# Substitutions in a minibinder against a DUF4262 domain-containing protein

Target, from the Bacillus cereus group: MESFKQEQELRKKASLETFGWYTDVAEPIDVEQGILNMHTVGVEQTYKHKDFQIVVYMPPNLAHIFFSMLVERVKNGETIEVNKRYDDILENYDVYFVERTENGRNVLRMILPDKKGNFPEDEGYDPAFCNQLHEELLH

Starting 65-residue binder: SLEEQKEYVMNLIRRQRKVLSRKLARLERMREEGEDTEELEEKIENTRTFLSKLIEIYEEIKASQ

Predicted starting complex, target first:
């Protein structure tokens, strides 16, 4: 167990040194509420842009793909704006970003549509996805 | 759970297959009309690449069960 945790920390350190950022899974994790806290580390230091967060319950390597797309845009000089609909990050889905505080750190949370492509203001929106909107992640 | 994550990925796969299908149909029409297709062909390849990554993630979850 300790050697497994040491391997994780070495991979994070290597990624930070090589690419300037990495993806981390942190507390809280709440399967029943559909919450898995996934965020970037290092984007603010390396690129002077807020780190990103996804809290929708998806595979972390999928979240990493989304973060990689966002970081690539930041590397090309783009500033990701809050409350703006982006239709070109995830094709056929609009996404938008809100500011949130995570353990004293300000992040841009990517707000994703439900499985049908609806957002919270749309009729028929899946309530399992509403938890991503919370100011405070539970507990 | 792994089932919920697998379902999320499969839903994205289904939607990206629809995106690809619509783009391929548009490509065929543009070729018949003699339009420049270079930009659309690049977008199609990007869609294929993303779809391939989604399928890999899905298969990894499935294999872990």
């Amino acid at each position: 167990m300790e050697s497994f945790k040491q391997e994780q920390e070495l991979r994070k350190k290597a990624s930070l040194e090589t690419f300037g950022w990495y993806t981390d899974v942190a507390e809280p994790i709440d399967v029943e509420q559909g919450i898995l806290n996934m965020h970037t580390v290092g984007v603010e230091q390396t690129y002077k842009h807020k780190d990103f967060q996804i809290v929708v319950y998806m595979p972390p390597n999928l979240a990493h793909i989304f973060f990689s797309m966002l970081v690539e845009r930041v590397k090309n000089g783009e500033t990701i704006e809050v409350n703006k609909r982006y239709d070109d990050i995830l094709e056929n889905y609009d996404v938008y970003f809100v500011e949130r505080t995570e353990n004293g750190r300000n992040v841009l949370r990517m707000i994703l549509p439900d499985k049908k492509g609806n957002f919270p203001e749309d009729e028929g929106y899946d309530p399992a996805f509403c938890n991503q909107l919370h100011e405070e992640l539970l507990h | 759970s792994l089932e919920e994550q697998k379902e999320y990925v499969m839903n994205l796969i289904r939607r990206q297959r629809k995106v690809l299908s619509r783009k391929l149909a548009r490509l065929e029409r543009m070729r018949e009309e003699g339009e420049d297709t270079e930009e659309l062909e690049e977008k199609i390849e990007n869609t294929r690449t993303f779809l391939s990554k989604l399928i890999e993630i899905y298969e990894e979850i499935k294999a872990s069960q």

The target site combined a hydrophobic helix face (Leu62, Ile65, Phe66, Met69) with loops bearing Val56 to Pro59, Asp88 to Tyr93, Leu112 to Lys115 and Phe129. Binder helix 1 lay mainly along the loops, while helix 2 covered the target helix.

All structures and outcomes were computed, so statements about binding describe the quality of a predicted interface, untested by experiment. Each step modified the parent sequence, meaning the best design so far. Below, residues belong to the binder unless assigned to the target.

## 1. p.Tyr8Phe + p.Arg15Met + p.Gln16Met

These substitutions left predicted binding essentially unchanged, and the starting design remained the parent sequence. Phe8 preserved the aromatic packing on target Val56, Met58, Leu62 and Phe129. Both methionines lay against target Tyr93 but gave up hydrogen bonds, so added nonpolar contact may have offset the polar losses.

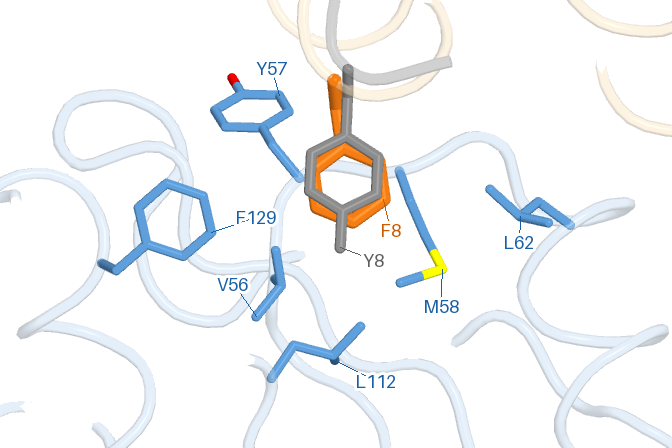
Substitution p.Tyr8Phe (old side chain gray, new orange) with target residues in blue, including Met58, Leu62 and Phe129. Only one of the repeated predictions is pictured each time, with dashes for its possible hydrogen bonds; the description keeps to bonds found in a majority of the models.

## 2. p.Val9Leu

Predicted binding was reduced. Val9 had rested on target Pro59, whereas leucine only grazed target Pro59 and Leu62. Ser1, Gln5 and Asn11 also lost hydrogen bonds, suggesting that the longer side chain disturbed the seating of helix 1.

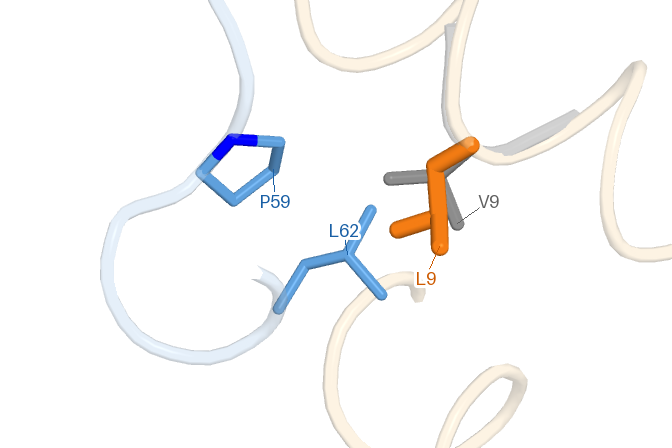
Substitution p.Val9Leu with target Pro59 and Leu62.

## 3. p.Gln5Pro + p.Val19Thr + p.Ile57Met

This combination greatly reduced predicted binding, and no reliable pose emerged. Gln5 had packed along target Tyr57 to Pro59 and hydrogen-bonded to the backbone there. Proline cannot donate that bond and tends to distort helices, making it a plausible cause, although it was not tested alone.

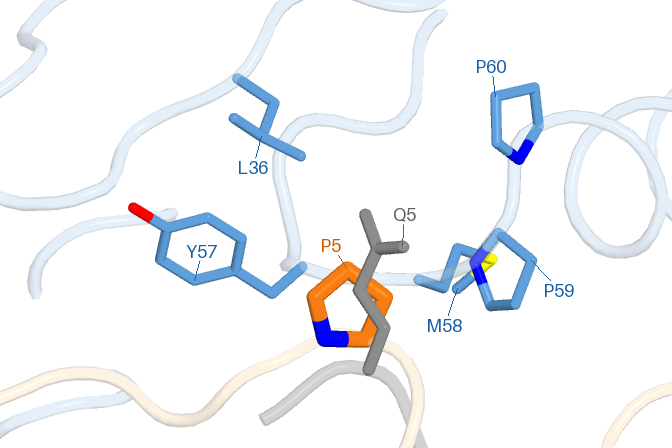
Substitution p.Gln5Pro with target Tyr57, Met58 and Pro59.

## 4. p.Gln5Asn + p.Gln16Leu + p.Glu60Trp

Predicted binding was sharply reduced, and the binder could not be placed with confidence. The original residues had hydrogen-bonded to target Met58, Glu91 and Asn61, respectively. Shortening one side chain and making the others hydrophobic may have loosened several anchors at once.

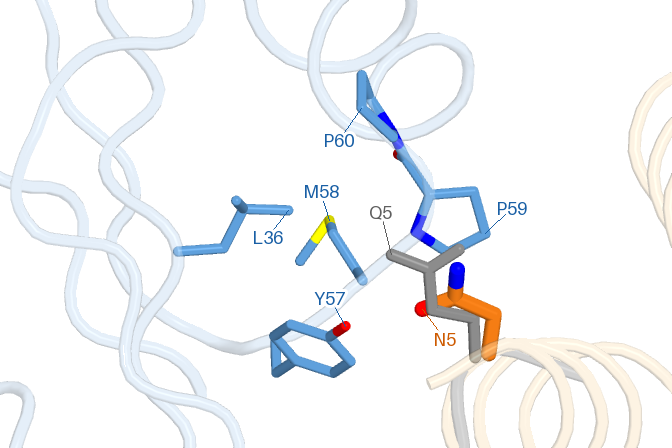
Substitution p.Gln5Asn, overlaid on the earlier pose, with target Tyr57, Met58 and Pro59.

## 5. p.Gln16Met + p.Lys23Asp + p.Glu60Lys

Together these greatly reduced predicted binding, leaving the pose uncertain. Lys23 had formed a salt bridge with target Glu91, which aspartate would be expected to repel. The hydrogen-bonding Gln16 and Glu60 were also replaced, so the cause was not isolated.

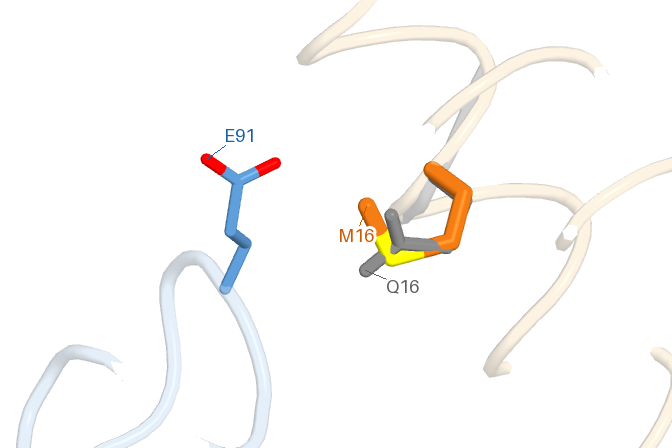
Substitution p.Gln16Met, overlaid on the earlier pose, with target Glu91.

## 6. p.Glu4Leu + p.Glu7His + p.Ile57Met

The result was reduced predicted binding. In a shifted pose, position 4 moved from target Tyr57 to Phe129, and position 57 exchanged target Pro59 for Ile65. His7 packed against target Tyr93 and Lys115 without the former salt bridge to that lysine. New Tyr8 contacts apparently did not compensate for this loss and for hydrogen bonds lost by Ser1 and Gln5.

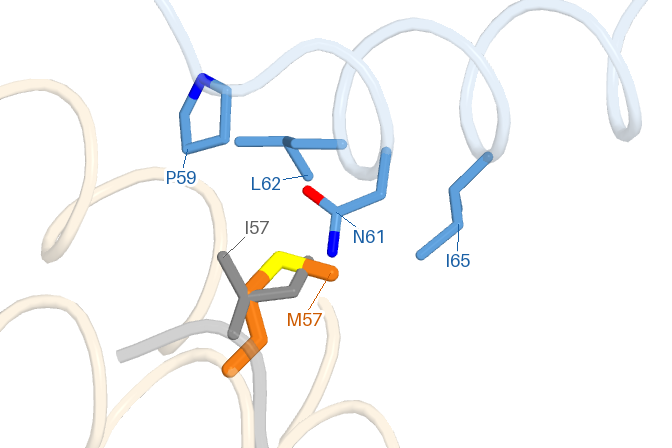
Substitution p.Ile57Met with target Pro59, Asn61, Leu62 and Ile65.

## 7. p.Glu4Val + p.Asn11Ala + p.Arg15Glu

Predicted binding was improved, and this variant became the parent sequence. Val4 still met target Tyr57, and Ala11 still met target Lys115, although positions 11 and 15 lost their hydrogen bonds to that lysine's backbone. Glu15 stayed against target Tyr93 and, like Arg22, bonded to target Asn92. Tyr8 gained a hydrogen bond to the target Pro113 backbone, and Leu12 reached target Leu90. Smaller side chains at positions 4 and 11 may have let the helix settle better, but their effects were not separated.

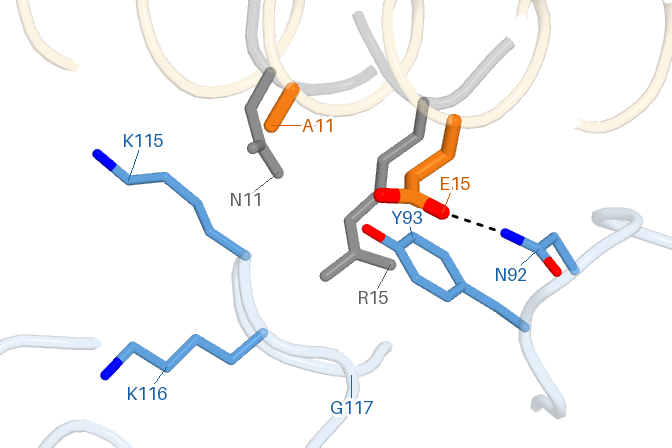
Substitutions p.Arg15Glu and p.Asn11Ala with target Asn92, Tyr93 and Lys115.

## 8. p.Tyr8Lys + p.Leu12His + p.Glu15Pro

These changes severely reduced predicted binding and yielded no dependable pose. Tyr8 had covered target Met58 and Phe129, and Leu12 had met target Leu90. Polar replacements probably suited these nonpolar surfaces poorly, and a mid-helix proline may have added to the damage.

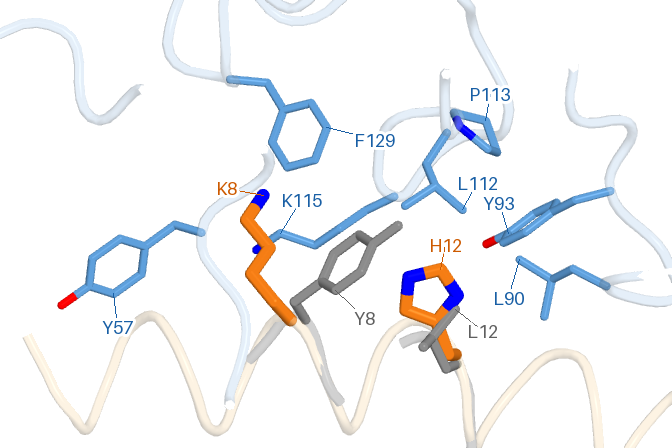
Substitutions p.Tyr8Lys and p.Leu12His, overlaid on the earlier pose, with target Leu90, Pro113 and Phe129.

## 9. p.Phe50Lys

This substitution alone greatly reduced predicted binding. Phe50 had occupied the hydrophobic patch of target Ile65, Phe66, Met69 and Leu90, whereas lysine merely brushed target Met69, Ile89 and Glu91. A flexible, charged side chain presumably could not replace the ring's broad nonpolar surface.

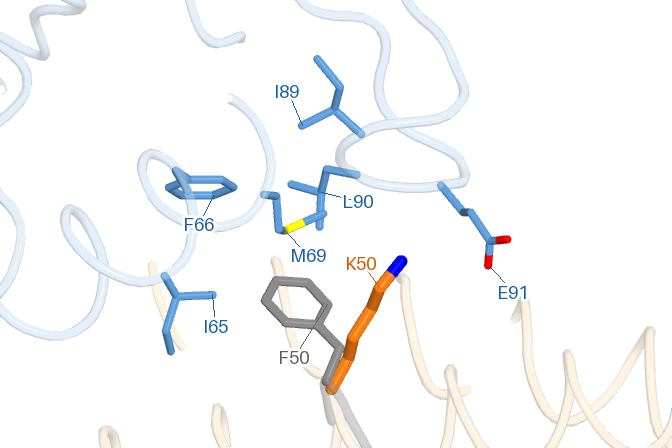
Substitution p.Phe50Lys with target Ile65, Phe66, Met69 and Leu90.

## 10. p.Glu15Tyr

Predicted binding was strongly reduced. Glu15 had hydrogen-bonded to target Asn92 and lain against Tyr93. A rigid ring may have fitted poorly beside that loop, but no trustworthy pose was available to show this.

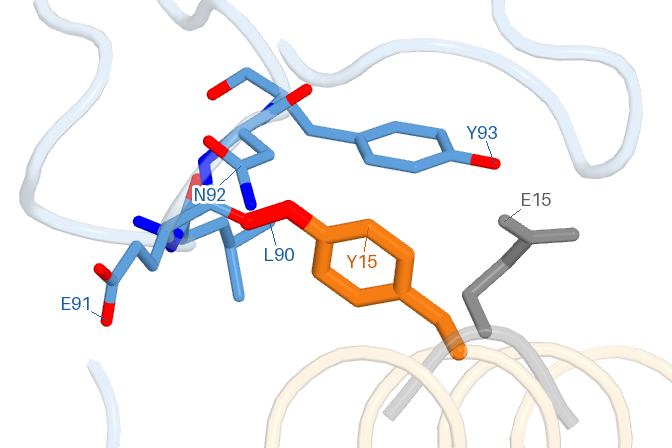
Substitution p.Glu15Tyr with target Leu90 to Tyr93.

## 11. p.Tyr8Leu + p.Glu15Ala + p.Lys53Ala

Reduced predicted binding followed, along with a change of pose. Leu8 met target Phe66 and Leu90 instead of Met58 and Phe129, and lacked the hydroxyl for bonding to target Pro113. Ala15 lost the bond to target Asn92, while Ala53 kept contact with target Ile65. Gln5 and Val9 also lost packing, suggesting a weaker hold on the target loop around Met58.

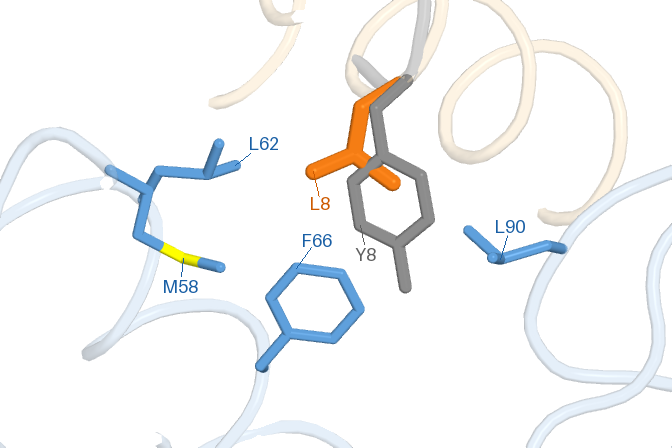
Substitution p.Tyr8Leu, with the old binder overlaid on the new pose, beside target Met58, Phe66 and Leu90.

## 12. p.Gln16Thr

Threonine here reduced predicted binding. Its hydrogen bond went to target Asn92 rather than the Glu91 backbone. Although Thr47 gained a bond to target Glu91, both Leu12 and Phe50 lost packing on target Leu90, which may have mattered more.

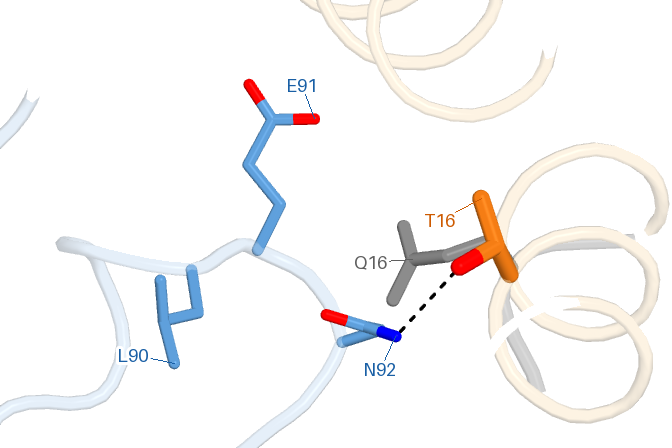
Substitution p.Gln16Thr with target Leu90, Glu91 and Asn92.

## 13. p.Leu2Phe

Predicted binding was about unchanged, and the parent sequence was retained. Leu2 had made no consistent contact, and phenylalanine only skimmed target Tyr57, as befits a peripheral position. Some packing by Val9 and Phe50 disappeared without evident cost.

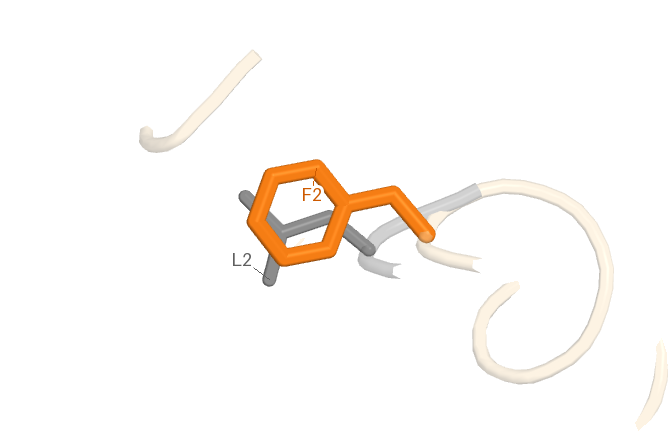
Substitution p.Leu2Phe, with no target residue near enough to draw.

## 14. p.Gln5Arg + p.Phe50Tyr + p.Leu54Ile

This set greatly reduced predicted binding and gave no credible placement. Arginine may have crowded the target loop that Gln5 had fitted, or the Tyr50 hydroxyl may have been costly to bury in the hydrophobic patch. Leu54 had made only marginal contact with target Leu62. The individual effects remained unresolved.

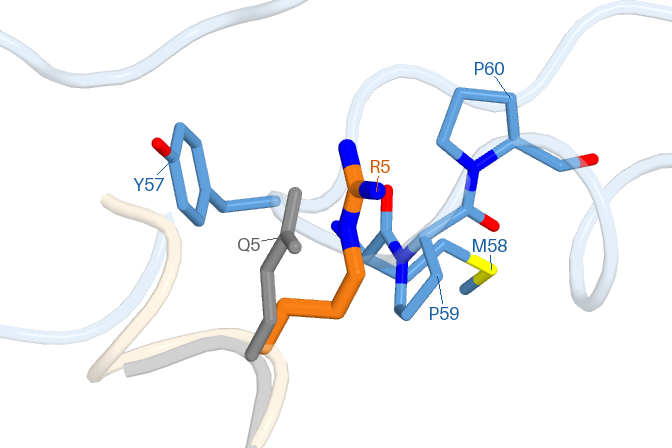
Substitution p.Gln5Arg, overlaid on the earlier pose, with target Tyr57 to Pro60.

## 15. p.Leu12Val

With valine, predicted binding was reduced. The shorter side chain scarcely reached target Leu90, against which leucine had packed. Tyr8 also lost its bond to target Pro113, and Phe50 its contact with target Phe66, suggesting that leucine supported the surrounding interface.

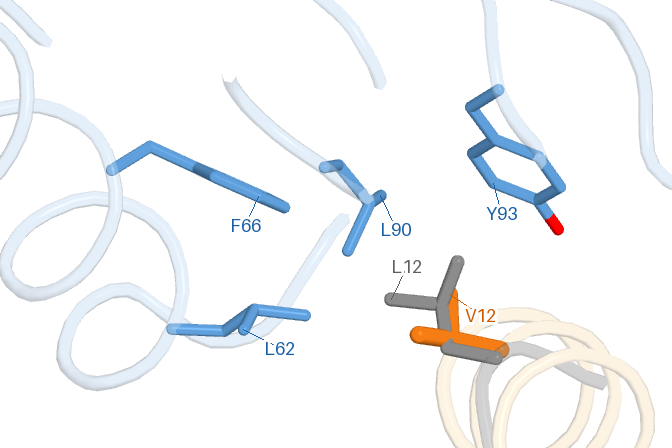
Substitution p.Leu12Val with target Leu62, Phe66, Leu90 and Tyr93.

## 16. p.Glu15Arg

Restoring arginine improved predicted binding, and this variant became the parent sequence. Where glutamate had engaged target Asn92 and Tyr93, Arg15 formed a salt bridge with target Glu91 and a hydrogen bond to the target Asp88 backbone. A long, positive side chain plausibly complemented this acidic stretch. The pose shifted: Val4 gained target Phe129 as Tyr8 left it, and Glu7 exchanged its salt bridge with target Lys115 for a hydrogen bond to target Tyr93.

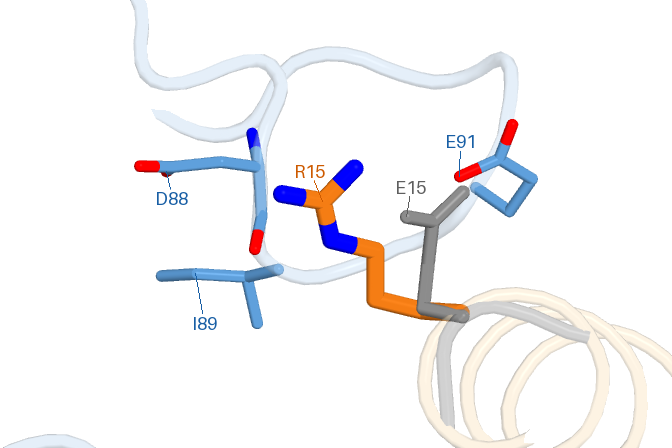
Substitution p.Glu15Arg, with the old binder overlaid on the new pose, beside target Asp88, Ile89 and Glu91.

## 17. p.Gln16Met

Predicted binding was reduced. Glutamine and methionine both made only slight contact with target Met69. Leu12 lost its packing on target Ile89, but the contacts otherwise offered little explanation.

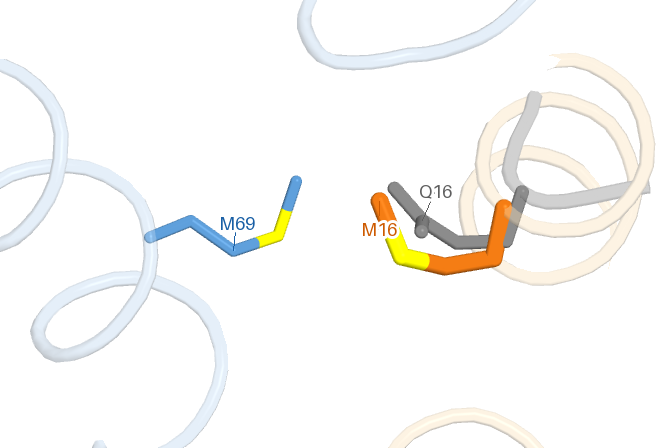
Substitution p.Gln16Met with target Met69.

## Final design and target preferences

The best design came from step 16: SLEVQKEYVMALIRRQRKVLSRKLARLERMREEGEDTEELEEKIENTRTFLSKLIEIYEEIKASQ

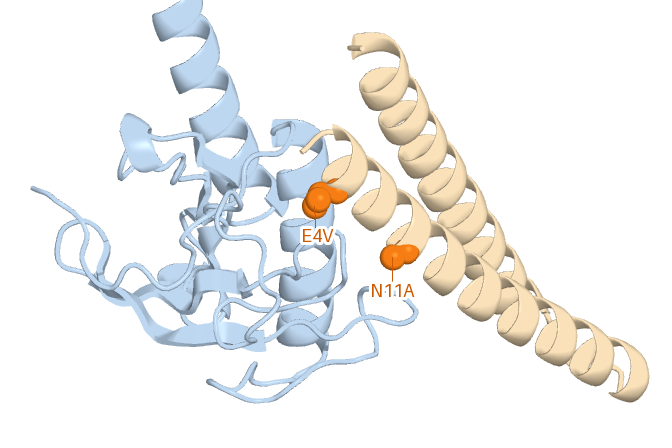
The final complex, with the target pale blue, the binder pale orange and side chains differing from the start as orange spheres.

This design had a confidently modelled interface and greatly improved predicted binding relative to the start, yet differed from it only by p.Glu4Val + p.Asn11Ala. The net gain therefore belonged to that pair, neither member of which was tested alone.

The predictions favored compact nonpolar residues at those positions, with Val4 against target Lys115 and Phe129, and Ala11 close against target Leu90 and Tyr93. Larger side chains carried the hydrophobic center: aromatic Tyr8 on target Met58, Leu112 and Pro113; Leu12 on target Phe66, Met69, Ile89 and Leu90; and Phe50 and Ile57 on the target helix. Around this center, the favored arrangement placed Gln5 along target Tyr57 to Pro59, hydrogen-bonded Glu7 and Glu60 to target Tyr93 and Asn61, and directed the basic Arg14, Arg15 and Lys18 toward target Glu91.

The predictions disfavored lysine at position 50, shortening Leu12, enlarging Val9, tyrosine at position 15, and threonine or methionine in place of Gln16. Helix prolines and replacements of Gln5 also accompanied large predicted losses, although they were tested only in combinations.